# Side-chain swaps in a minibinder against a DUF4326 protein

The target is a bacterial DUF4326 domain-containing protein.

Target sequence: MSRDEVKPETESPRRIQLKRTKGWKMPPNTVKVTRPGKWGNQFKVGDKFLMVDDDGARLKEYVCASDAEAVYCYKNYINSQFGMDLLDDAQKELRGKNLACWCRPGAPCHADVLLEIANADDTP

Starting binder sequence: QKLQPISTRKRKIRKSTIEGRKERFLFFTKVIILLEKYKEEKSKEDKEEAKYISKLIKFLIKQGIKDLIFILKNQ

Predicted complex (target, then binder):
């Protein structure tokens, strides 16, 4: 059985919600991107962060007020000098894989950032 | 509430290259200077936060050394 025959139209990597229900199993070709772990979003709502501007001229304390802001912080981090190695690793290790997290479908989640980064610059 | 890693709003560097490592080294040098000043201020009111900032500074220095080694090996 070829791969083309099995999954003709919905093979794109996607975000998957982890579940605690009895009998639930993580699908194949899926990486868990929760905390603790290298792929977790370190930016928690309510926690204090230190933010540096693009020029390295100013340091500010910052607190994420919402999940959407925490994801925005994550996106900035992984695209910054601080996250350069993580971005490279995401492109090498997460390309083509589903990413599993606790977030509800449609809710802000750093897994979407990782999906975009890991699968970027594809020329079909 | 824990102190979280440093994040910058915007960065254009995309890949680990010699040029990217040079740019990161220079940027981290500036950030270390900012963190030293910030640590000095915080040590007056929160010694645990000052310790965390010291760990961040050490991490950035170690990263800078790795970047220099990479640059020297690949020039």
């Amino acid at each position: 059985m070829s791969r083309d025959e099995v999954k003709p139209e919905t093979e794109s990597p996607r975000r998957i919600q982890l579940k605690r229900t009895k009998g639930w199993k993580m699908p194949p070709n899926t990486v868990k991107v929760t905390r603790p772990g290298k792929w977790g979003n370190q930016f928690k709502v309510g926690d204090k962060f230190l933010m540096v501007d693009d020029d390295g001229a100013r340091l500010k304390e910052y607190v994420c007020a919402s999940d959407a802001e925490a994801v925005y912080c994550y996106k900035n981090y992984i695209n910054s000098q601080f996250g350069m190695d993580l971005l490279d690793d995401a492109q090498k290790e997460l390309r083509g894989k589903n990413l599993a997290c606790w977030c509800r479908p449609g809710a802000p989640c750093h897994a979407d950032v990782l999906l975009e980064i890991a699968n970027a610059d594809d020329t079909p | 509430q824990k102190l979280q890693p440093i994040s910058t709003r915007k960065r254009k560097i995309r890949k680990s290259t010699i040029e990217g490592r040079k740019e990161r080294f220079l940027f981290f040098t500036k950030v270390i200077i900012l963190l030293e000043k910030y640590k000095e201020e915080k040590s007056k009111e929160d010694k645990e936060e000052a310790k965390y900032i010291s760990k961040l500074i050490k991490f950035l220095i170690k990263q800078g050394i790795k970047d220099l080694i990479f640059i020297l090996k690949n020039q």

Every structure here is predicted, and every binding outcome is computed from those structures rather than measured.

## The binder's N-terminal strand

Trial 1 makes the swap p.Ile6Leu in the starting design, which serves as the parent until a variant outscores it. Ile6 sits in the binder's short strand and rests against target Val52 and Phe82. The modelled interaction is about as strong as before, so the parent stays. Leu6 meets target Phe43 and Cys73 instead, and its backbone hydrogen-bonds to those of target Leu50 and Val52. The strand appears to trade one hydrophobic site for another of similar value.

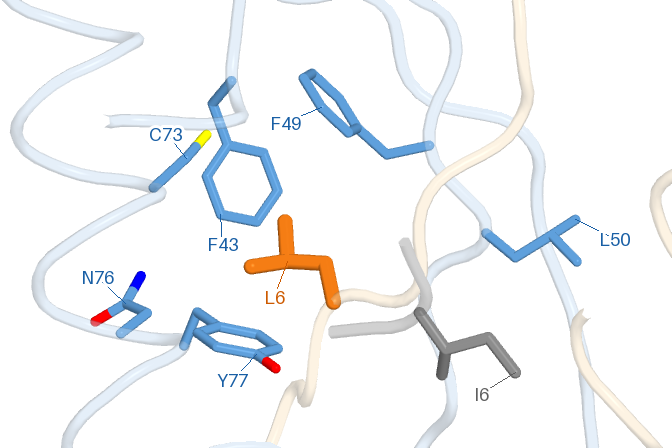
The swap p.Ile6Leu, with the old binder laid onto the new pose, showing the old side chain in gray, the new in orange, and target Phe43, Phe49, Leu50, Cys73, Asn76 and Tyr77 in blue. These views use one predicted model apiece and draw its polar contacts as dashes; the discussion ignores those that don't recur across predictions.

Trial 2, p.Ile6Lys, puts a charge at the same position beside target Val52 and Phe82. Predicted affinity hardly moves, and the swap is not kept. Lys6 finds no lasting partner on the target, which suggests that the packing of Ile6 contributes little in the starting pose.

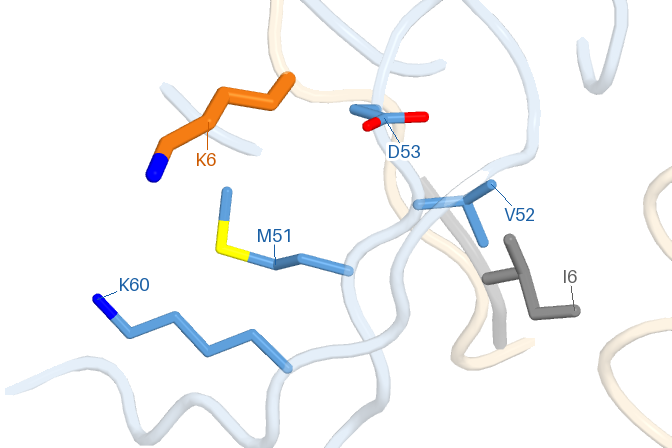
The swap p.Ile6Lys with target Met51, Val52, Asp53 and Lys60, the old binder laid onto the new pose.

## The connecting loop and first helix

Trial 3 combines p.Thr8Ile + p.Lys10His + p.Tyr38Asp. In the binder's loop, Thr8 hydrogen-bonds to the backbone of target Val52 and touches Phe82, while the Lys10 backbone bonds to target Asp54. Tyr38, on the first helix, lies against target Leu50, Leu59 and Glu61 and hydrogen-bonds to that glutamate. The variant scores far below the parent and is discarded. It cannot be placed reliably on the target, so its contacts are unknown. Aspartate at 38 could both sacrifice aromatic packing and repel target Glu61, but the swaps cannot be judged separately.

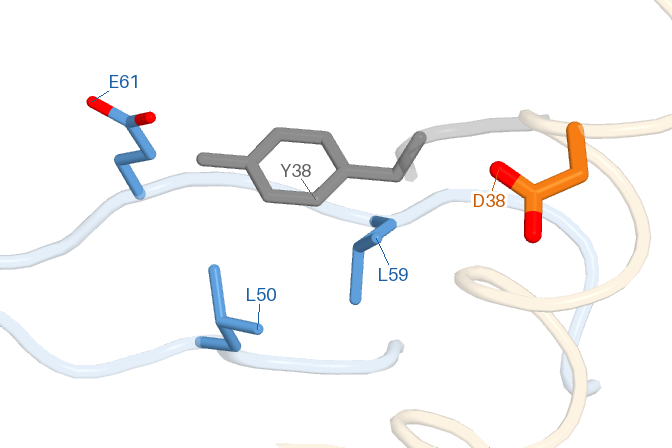
The swap p.Tyr38Asp with target Leu50, Leu59 and Glu61, the variant laid onto the parent's pose.

Trial 4 introduces p.Lys10Arg + p.Arg24Leu + p.Leu35Met. Binder Lys10 has its backbone bond to target Asp54. On the first helix, Arg24 lies along target Gln81 and Met84 and forms a salt bridge with Asp85, and binder Leu35 touches target Leu59. A large predicted loss follows, and the parent is retained. No trustworthy pose emerges. Leucine cannot replace the arginine's salt bridge, which is one plausible cause, although the two milder swaps may contribute.

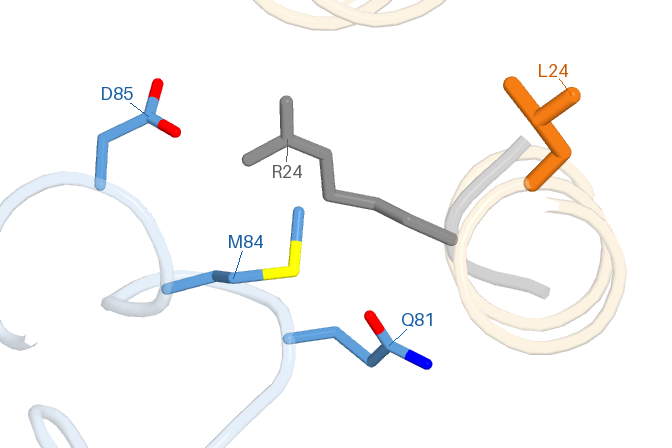
The swap p.Arg24Leu with target Gln81, Met84 and Asp85, the variant laid onto the parent's pose.

## The N-terminal loop and the helical face

Trial 5, p.Leu3Trp, enlarges a binder loop residue that touches target Leu50. The modelled interaction gets stronger, and this variant becomes the parent. In a shifted pose, Trp3 spreads across target Met51, Val52, Asp53, Arg58, Leu59 and Lys60, and its backbone bonds to Asn76. Binder Lys2 and Gln4 gain hydrogen bonds to target Asp54, while binder Lys10 and Ser16 lose their bonds to the target. The broad indole ring probably helps by covering more of the target's strands, although the rearrangement around it may matter as much.

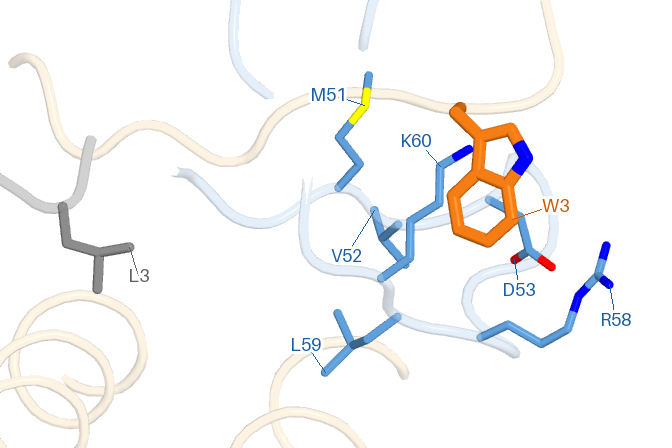
The swap p.Leu3Trp with target Met51, Val52, Asp53, Arg58, Leu59 and Lys60, the old binder laid onto the new pose.

Trial 6 applies p.Lys2His + p.Phe28Trp + p.Tyr38Arg. Binder Lys2 pairs backbone to backbone with target Asp54. In the first helix, Phe28 leans on target Gln81 and Phe82, and Tyr38 contacts target Leu50, Leu59 and Glu61. Predicted affinity falls sharply, and the swaps are dropped. The pose is too uncertain to interpret. Crowding at 28 or lost ring packing at 38 could be responsible, but neither is tested alone.

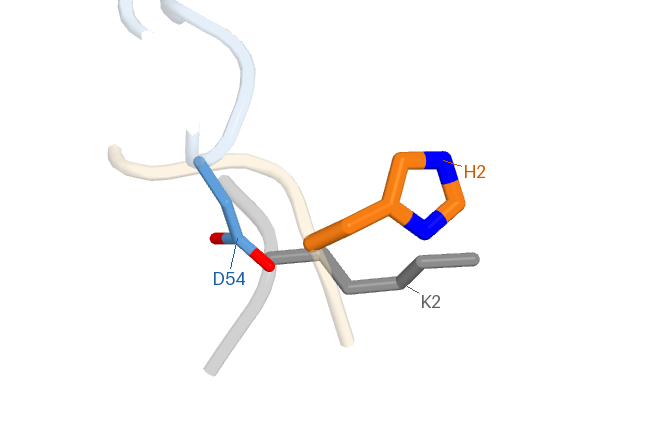
The swap p.Lys2His with target Asp54.

Trial 7, p.Leu35Thr, changes a first-helix leucine that rests on target Leu59. The swap is predicted to destabilize the complex and is not kept. Thr35 only grazes target Leu50 and Leu59, and binder Arg9 loses a hydrogen bond to the backbone of target Lys38. Threonine is shorter, more polar and less suited to a helix than leucine, so it probably covers this hydrophobic patch poorly.

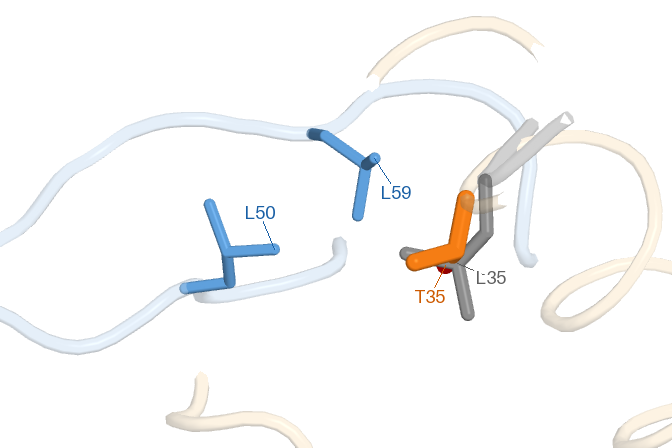
The swap p.Leu35Thr with target Leu50 and Leu59.

Trial 8 brings together p.Gln4Glu + p.Lys30His + p.Ile53Asn. Binder Gln4 pairs with the backbone of target Val52, hydrogen-bonds to Asp54 and touches Ser80 and Phe82. On the first helix, Lys30 bonds to the backbone of target Asp55, and on the second, Ile53 just reaches target Leu50. The modelled interaction gets much weaker, leaving the parent in place. Glu4 merely brushes target Met51, His30 keeps only faint contact with target Asp55 and Gly56, and Asn53 remains marginal. Adding negative charge and removing positive charge near the target's acidic loop is a likely, though unisolated, cause.

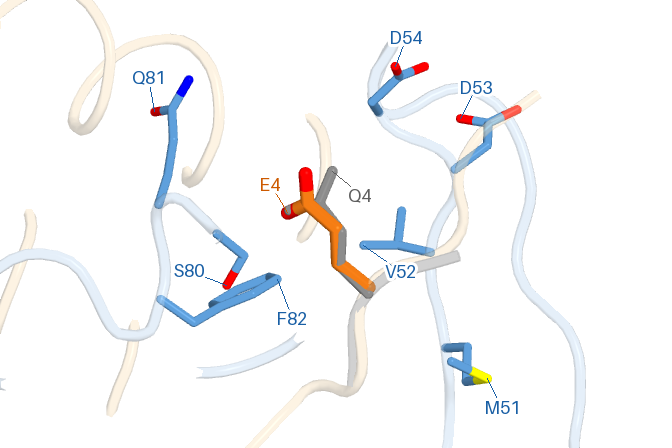
The swap p.Gln4Glu with target Met51 through Asp54 and Ser80 through Phe82.

## Where the helices meet the target's strands

Trial 9 tests p.Glu49Met on the binder's second helix, where Glu49 lies close to the similarly charged target Glu61. The result is a predicted gain, and Met49 joins Trp3 in the parent. The methionine settles against target Lys48, Leu50 and Glu61, and binder Ile53 now packs against target Leu50. Replacing a repulsive charge with a flexible nonpolar chain probably explains the gain, even though binder Asp46 now sits near target Glu61.

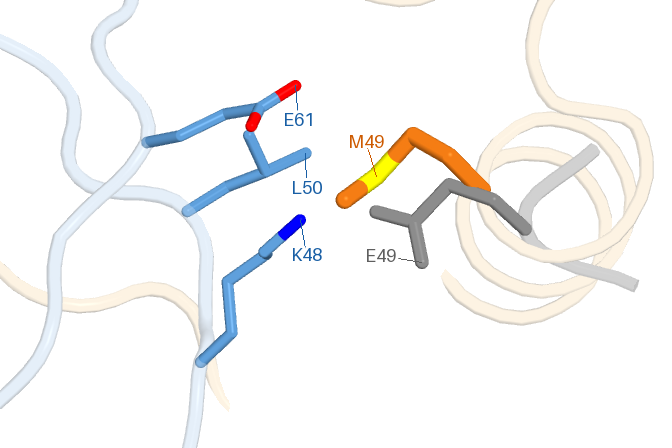
The swap p.Glu49Met with target Lys48, Leu50 and Glu61.

Trial 10, p.Leu34Pro, alters a first-helix residue lying over target Ala57, Arg58 and Leu59. The variant scores about level with the parent and is set aside. Pro34 still touches target Ala57 and Leu59, while binder Val31 exchanges target Phe82 for Gly56. Proline usually strains a helix, and the contacts do not fully explain why it is tolerated here.

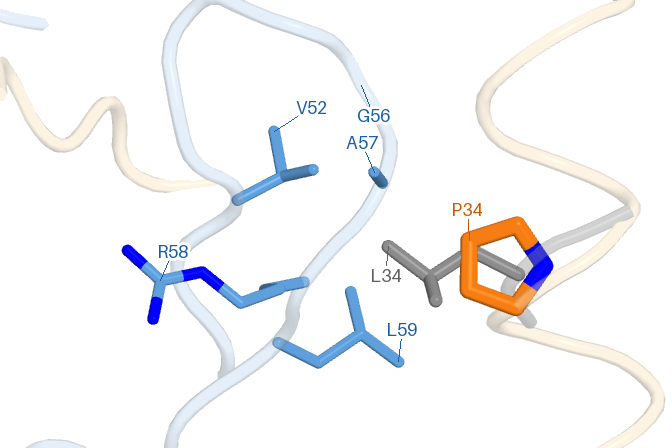
The swap p.Leu34Pro with target Val52, Gly56, Ala57, Arg58 and Leu59.

## Around target Phe82 and the flanking loops

Trial 11 makes p.Gln4Asn + p.Phe28Leu + p.Gly64Ala. Binder Gln4 bonds to target Val52 and Asp54 and touches Ser80 and Phe82. Binder Phe28 meets target Gln81 and Phe82, while Gly64, in the second helix, has no persistent target contact. Predicted affinity is essentially unchanged, and so the parent stays. Asn4 reproduces the glutamine's contacts, Leu28 keeps target Phe82, and Ala64 remains unengaged. Elsewhere, binder Gln1 gains a bond to target Asp53 and binder Val31 leaves target Phe82. The swaps seem to preserve the essential chemistry, although opposing effects could cancel.

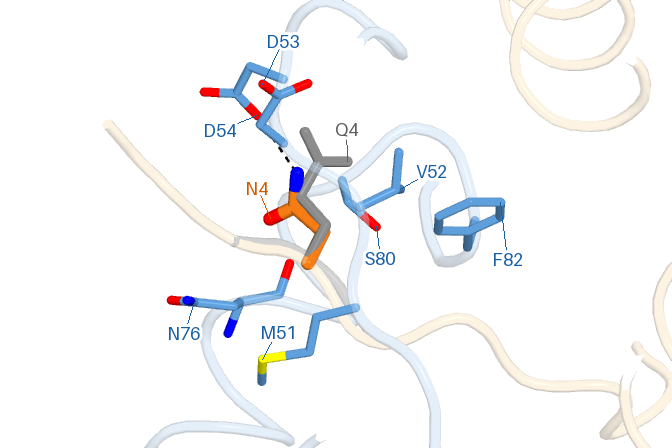
The swap p.Gln4Asn with target Met51 through Asp54, Asn76, Ser80 and Phe82.

Trial 12, p.Ile13Pro, replaces a binder loop residue that skims target Asp85. There is no clear predicted gain or loss, and Ile13 is retained. Pro13 makes no stable contact with the target, and there was probably little to lose at this position.

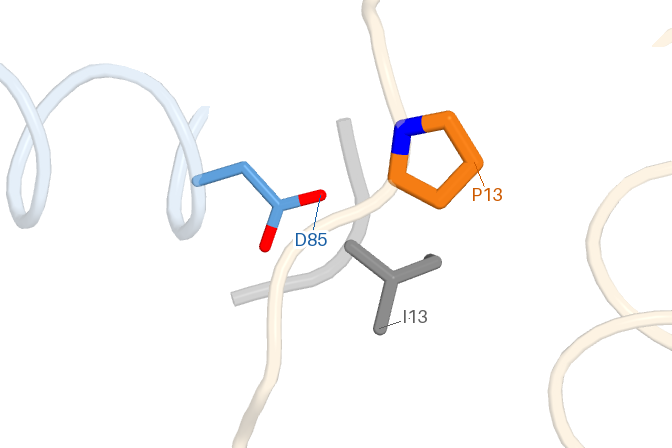
The swap p.Ile13Pro with target Asp85.

Trial 13 makes p.Arg9Lys in the same loop. Arg9 hydrogen-bonds to the backbones of target Gly37 and Gly40, and both bonds to and lies against Gln42. The modelled interaction holds steady, and the swap is not adopted. Lys9 bonds to the backbones of target Gly37, Lys38 and Gly40, so one positively charged donor apparently substitutes for another.

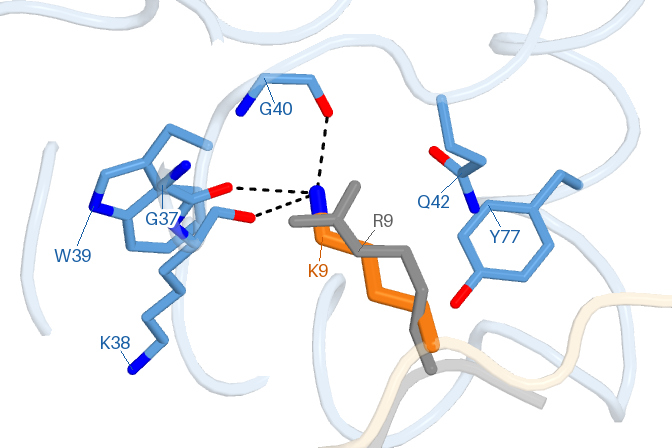
The swap p.Arg9Lys with target Gly37 through Gly40, Gln42 and Tyr77.

## The paired strands and their neighbors

Trial 14 combines p.Gln4Ile + p.Pro5Leu + p.Ser7Thr. Binder Gln4 holds its bonds to target Val52 and Asp54. Pro5 of the binder's strand nestles among target Phe43, Phe49, Met51, Cys73, Asn76 and Tyr77, and binder Ser7 bonds to target Gln42 and touches Tyr77. The variant scores below the parent and is discarded.

The pose shifts so that Ile4 pairs with the backbones of target Lys48 and Leu50, Leu5 lies on target Leu50 and Phe82, and Thr7 meets target Val52 and Phe82. Binder Phe27 loses target Gly56 and Phe82, and binder Lys30 loses target Asp55. The new strand contacts may not repay what the helix and the proline give up.

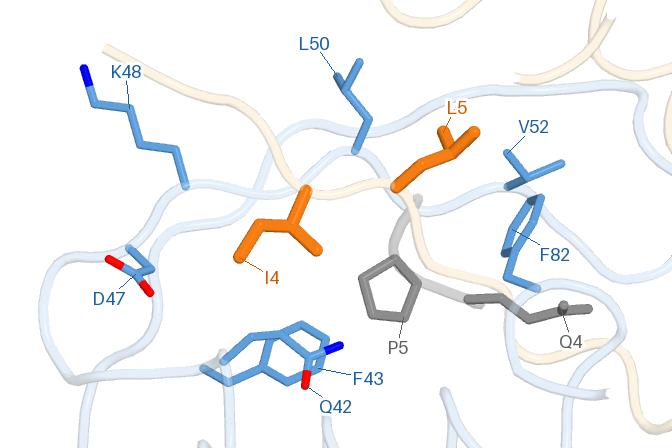
The swaps p.Gln4Ile + p.Pro5Leu with target Gln42, Phe43, Asp47, Lys48, Leu50, Val52 and Phe82, the old binder laid onto the new pose.

Trial 15, p.Arg9Gln, removes the charge from the binder residue that bonds to target Gly37, Gly40 and Gln42. Predicted affinity stays about the same, and the parent keeps Arg9. Gln9 simply rests against target Gln42. Since both lysine and glutamine are tolerated, the charge and hydrogen bonds here probably add little, perhaps because water competes for the same partners.

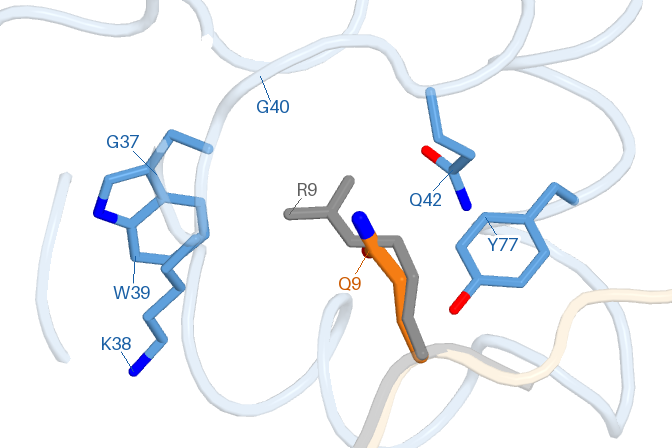
The swap p.Arg9Gln with target Gly37 through Gly40, Gln42 and Tyr77.

Trial 16 applies p.Trp3Leu + p.Gln4Lys + p.Pro5Ile. Binder Trp3 covers the target's strands around Met51 and Leu59, Gln4 bonds to target Val52 and Asp54, and Pro5 occupies the pocket lined by target Phe43, Phe49 and Tyr77. Together the swaps are predicted to stabilize the complex, and the variant becomes the parent.

The pose shifts again. The Leu3 backbone bonds to target Gln42. Lys4 forms a salt bridge with target Asp47, touches Phe49 and pairs with the Leu50 backbone. Ile5 covers target Leu50, Val52 and Phe82, while binder Ile6 takes over the proline's pocket. Neighboring side chains in a strand point in opposite directions, so the two isoleucines plausibly satisfy hydrophobic sites on both faces. No single swap earns the credit, and the similar shift in trial 14 suggests that realignment alone is insufficient.

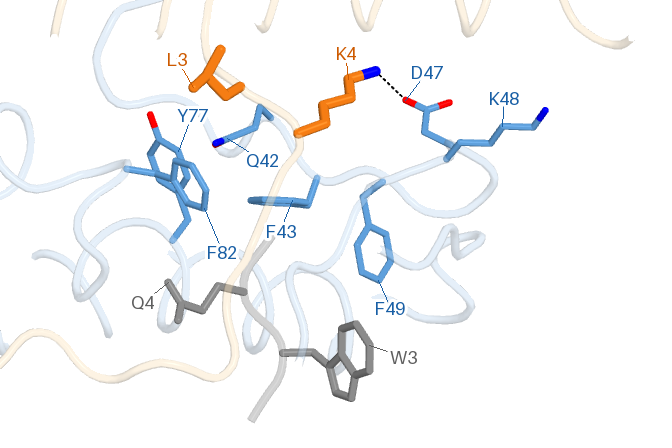
The swaps p.Trp3Leu + p.Gln4Lys with target Gln42, Phe43, Asp47, Lys48, Phe49, Tyr77 and Phe82, the old binder laid onto the new pose.

## The rim at target Met84

Trial 17, p.Gly20Met, adds a side chain early in the binder's first helix, where Gly20 makes only glancing contact with target Met84. Predicted affinity falls, and the parent stays. Met20 does pack against target Met84, but binder Arg11 loses its contacts with target Asn79, Ser80 and Gln81. The added bulk may displace the arginine, costing more than the new contact provides.

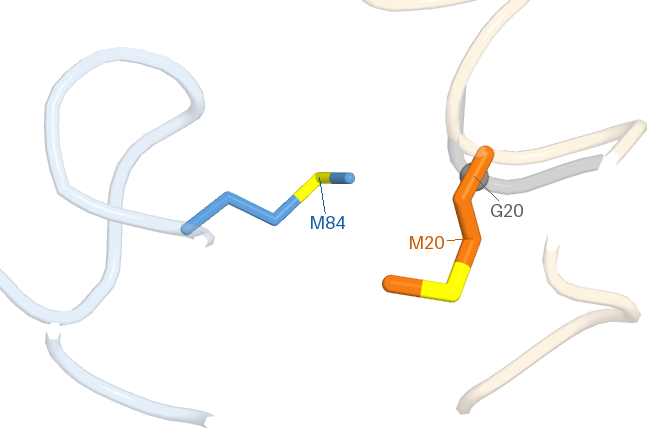
The swap p.Gly20Met with target Met84.

## What the target wants from a binder

The best design comes from trial 16. It scores far above the start, with a confidently predicted interface. Because position 3 has returned to leucine, its net changes are p.Gln4Lys + p.Pro5Ile + p.Glu49Met.

Final binder sequence: QKLKIISTRKRKIRKSTIEGRKERFLFFTKVIILLEKYKEEKSKEDKEMAKYISKLIKFLIKQGIKDLIFILKNQ

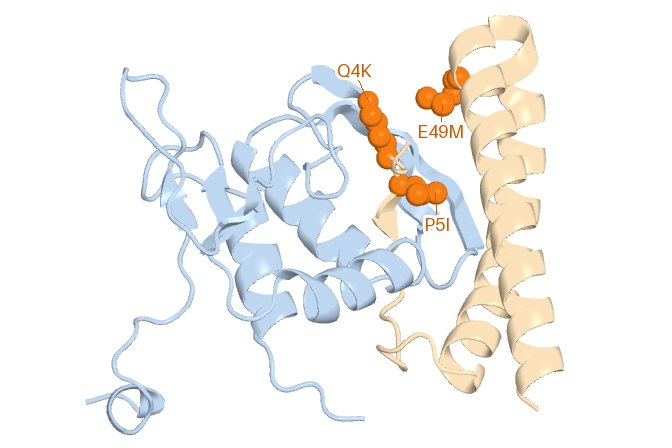
The whole final complex, with the target pale blue, the binder pale orange, and side chains that differ from the start as orange spheres.

The predictions favor a binder strand that pairs with the backbone of target Leu50 and Val52 and carries hydrophobic side chains on both faces. In the best design, Ile5 faces target Phe82, Ile6 fills the pocket around target Phe43 and Tyr77, and Lys4 complements target Asp47. These preferences depend on the pose: tryptophan at binder position 3 brings a predicted gain in one arrangement, yet the best design does without it.

Along the helices, the predictions favor nonpolar cover for target Phe82, supplied by binder Phe27, Phe28, Val31 and Leu60, and for target Leu59, supplied by binder Leu35 and Tyr38. Single swaps support leucine over threonine at 35 and methionine over glutamate at 49. At the edges, binder Arg24 and Lys42 form salt bridges with target Asp85 and Glu61, respectively, although their individual worth is untested. Binder positions 9, 13 and 34 tolerate the swaps tried.

The models argue against an acidic side chain at binder position 49, a small polar one at 35 and a bulky one at 20. With less certainty, because those swaps come in groups, they also discourage replacing binder Arg24 or Tyr38 and making the binder more negative near target Asp54 and Asp55.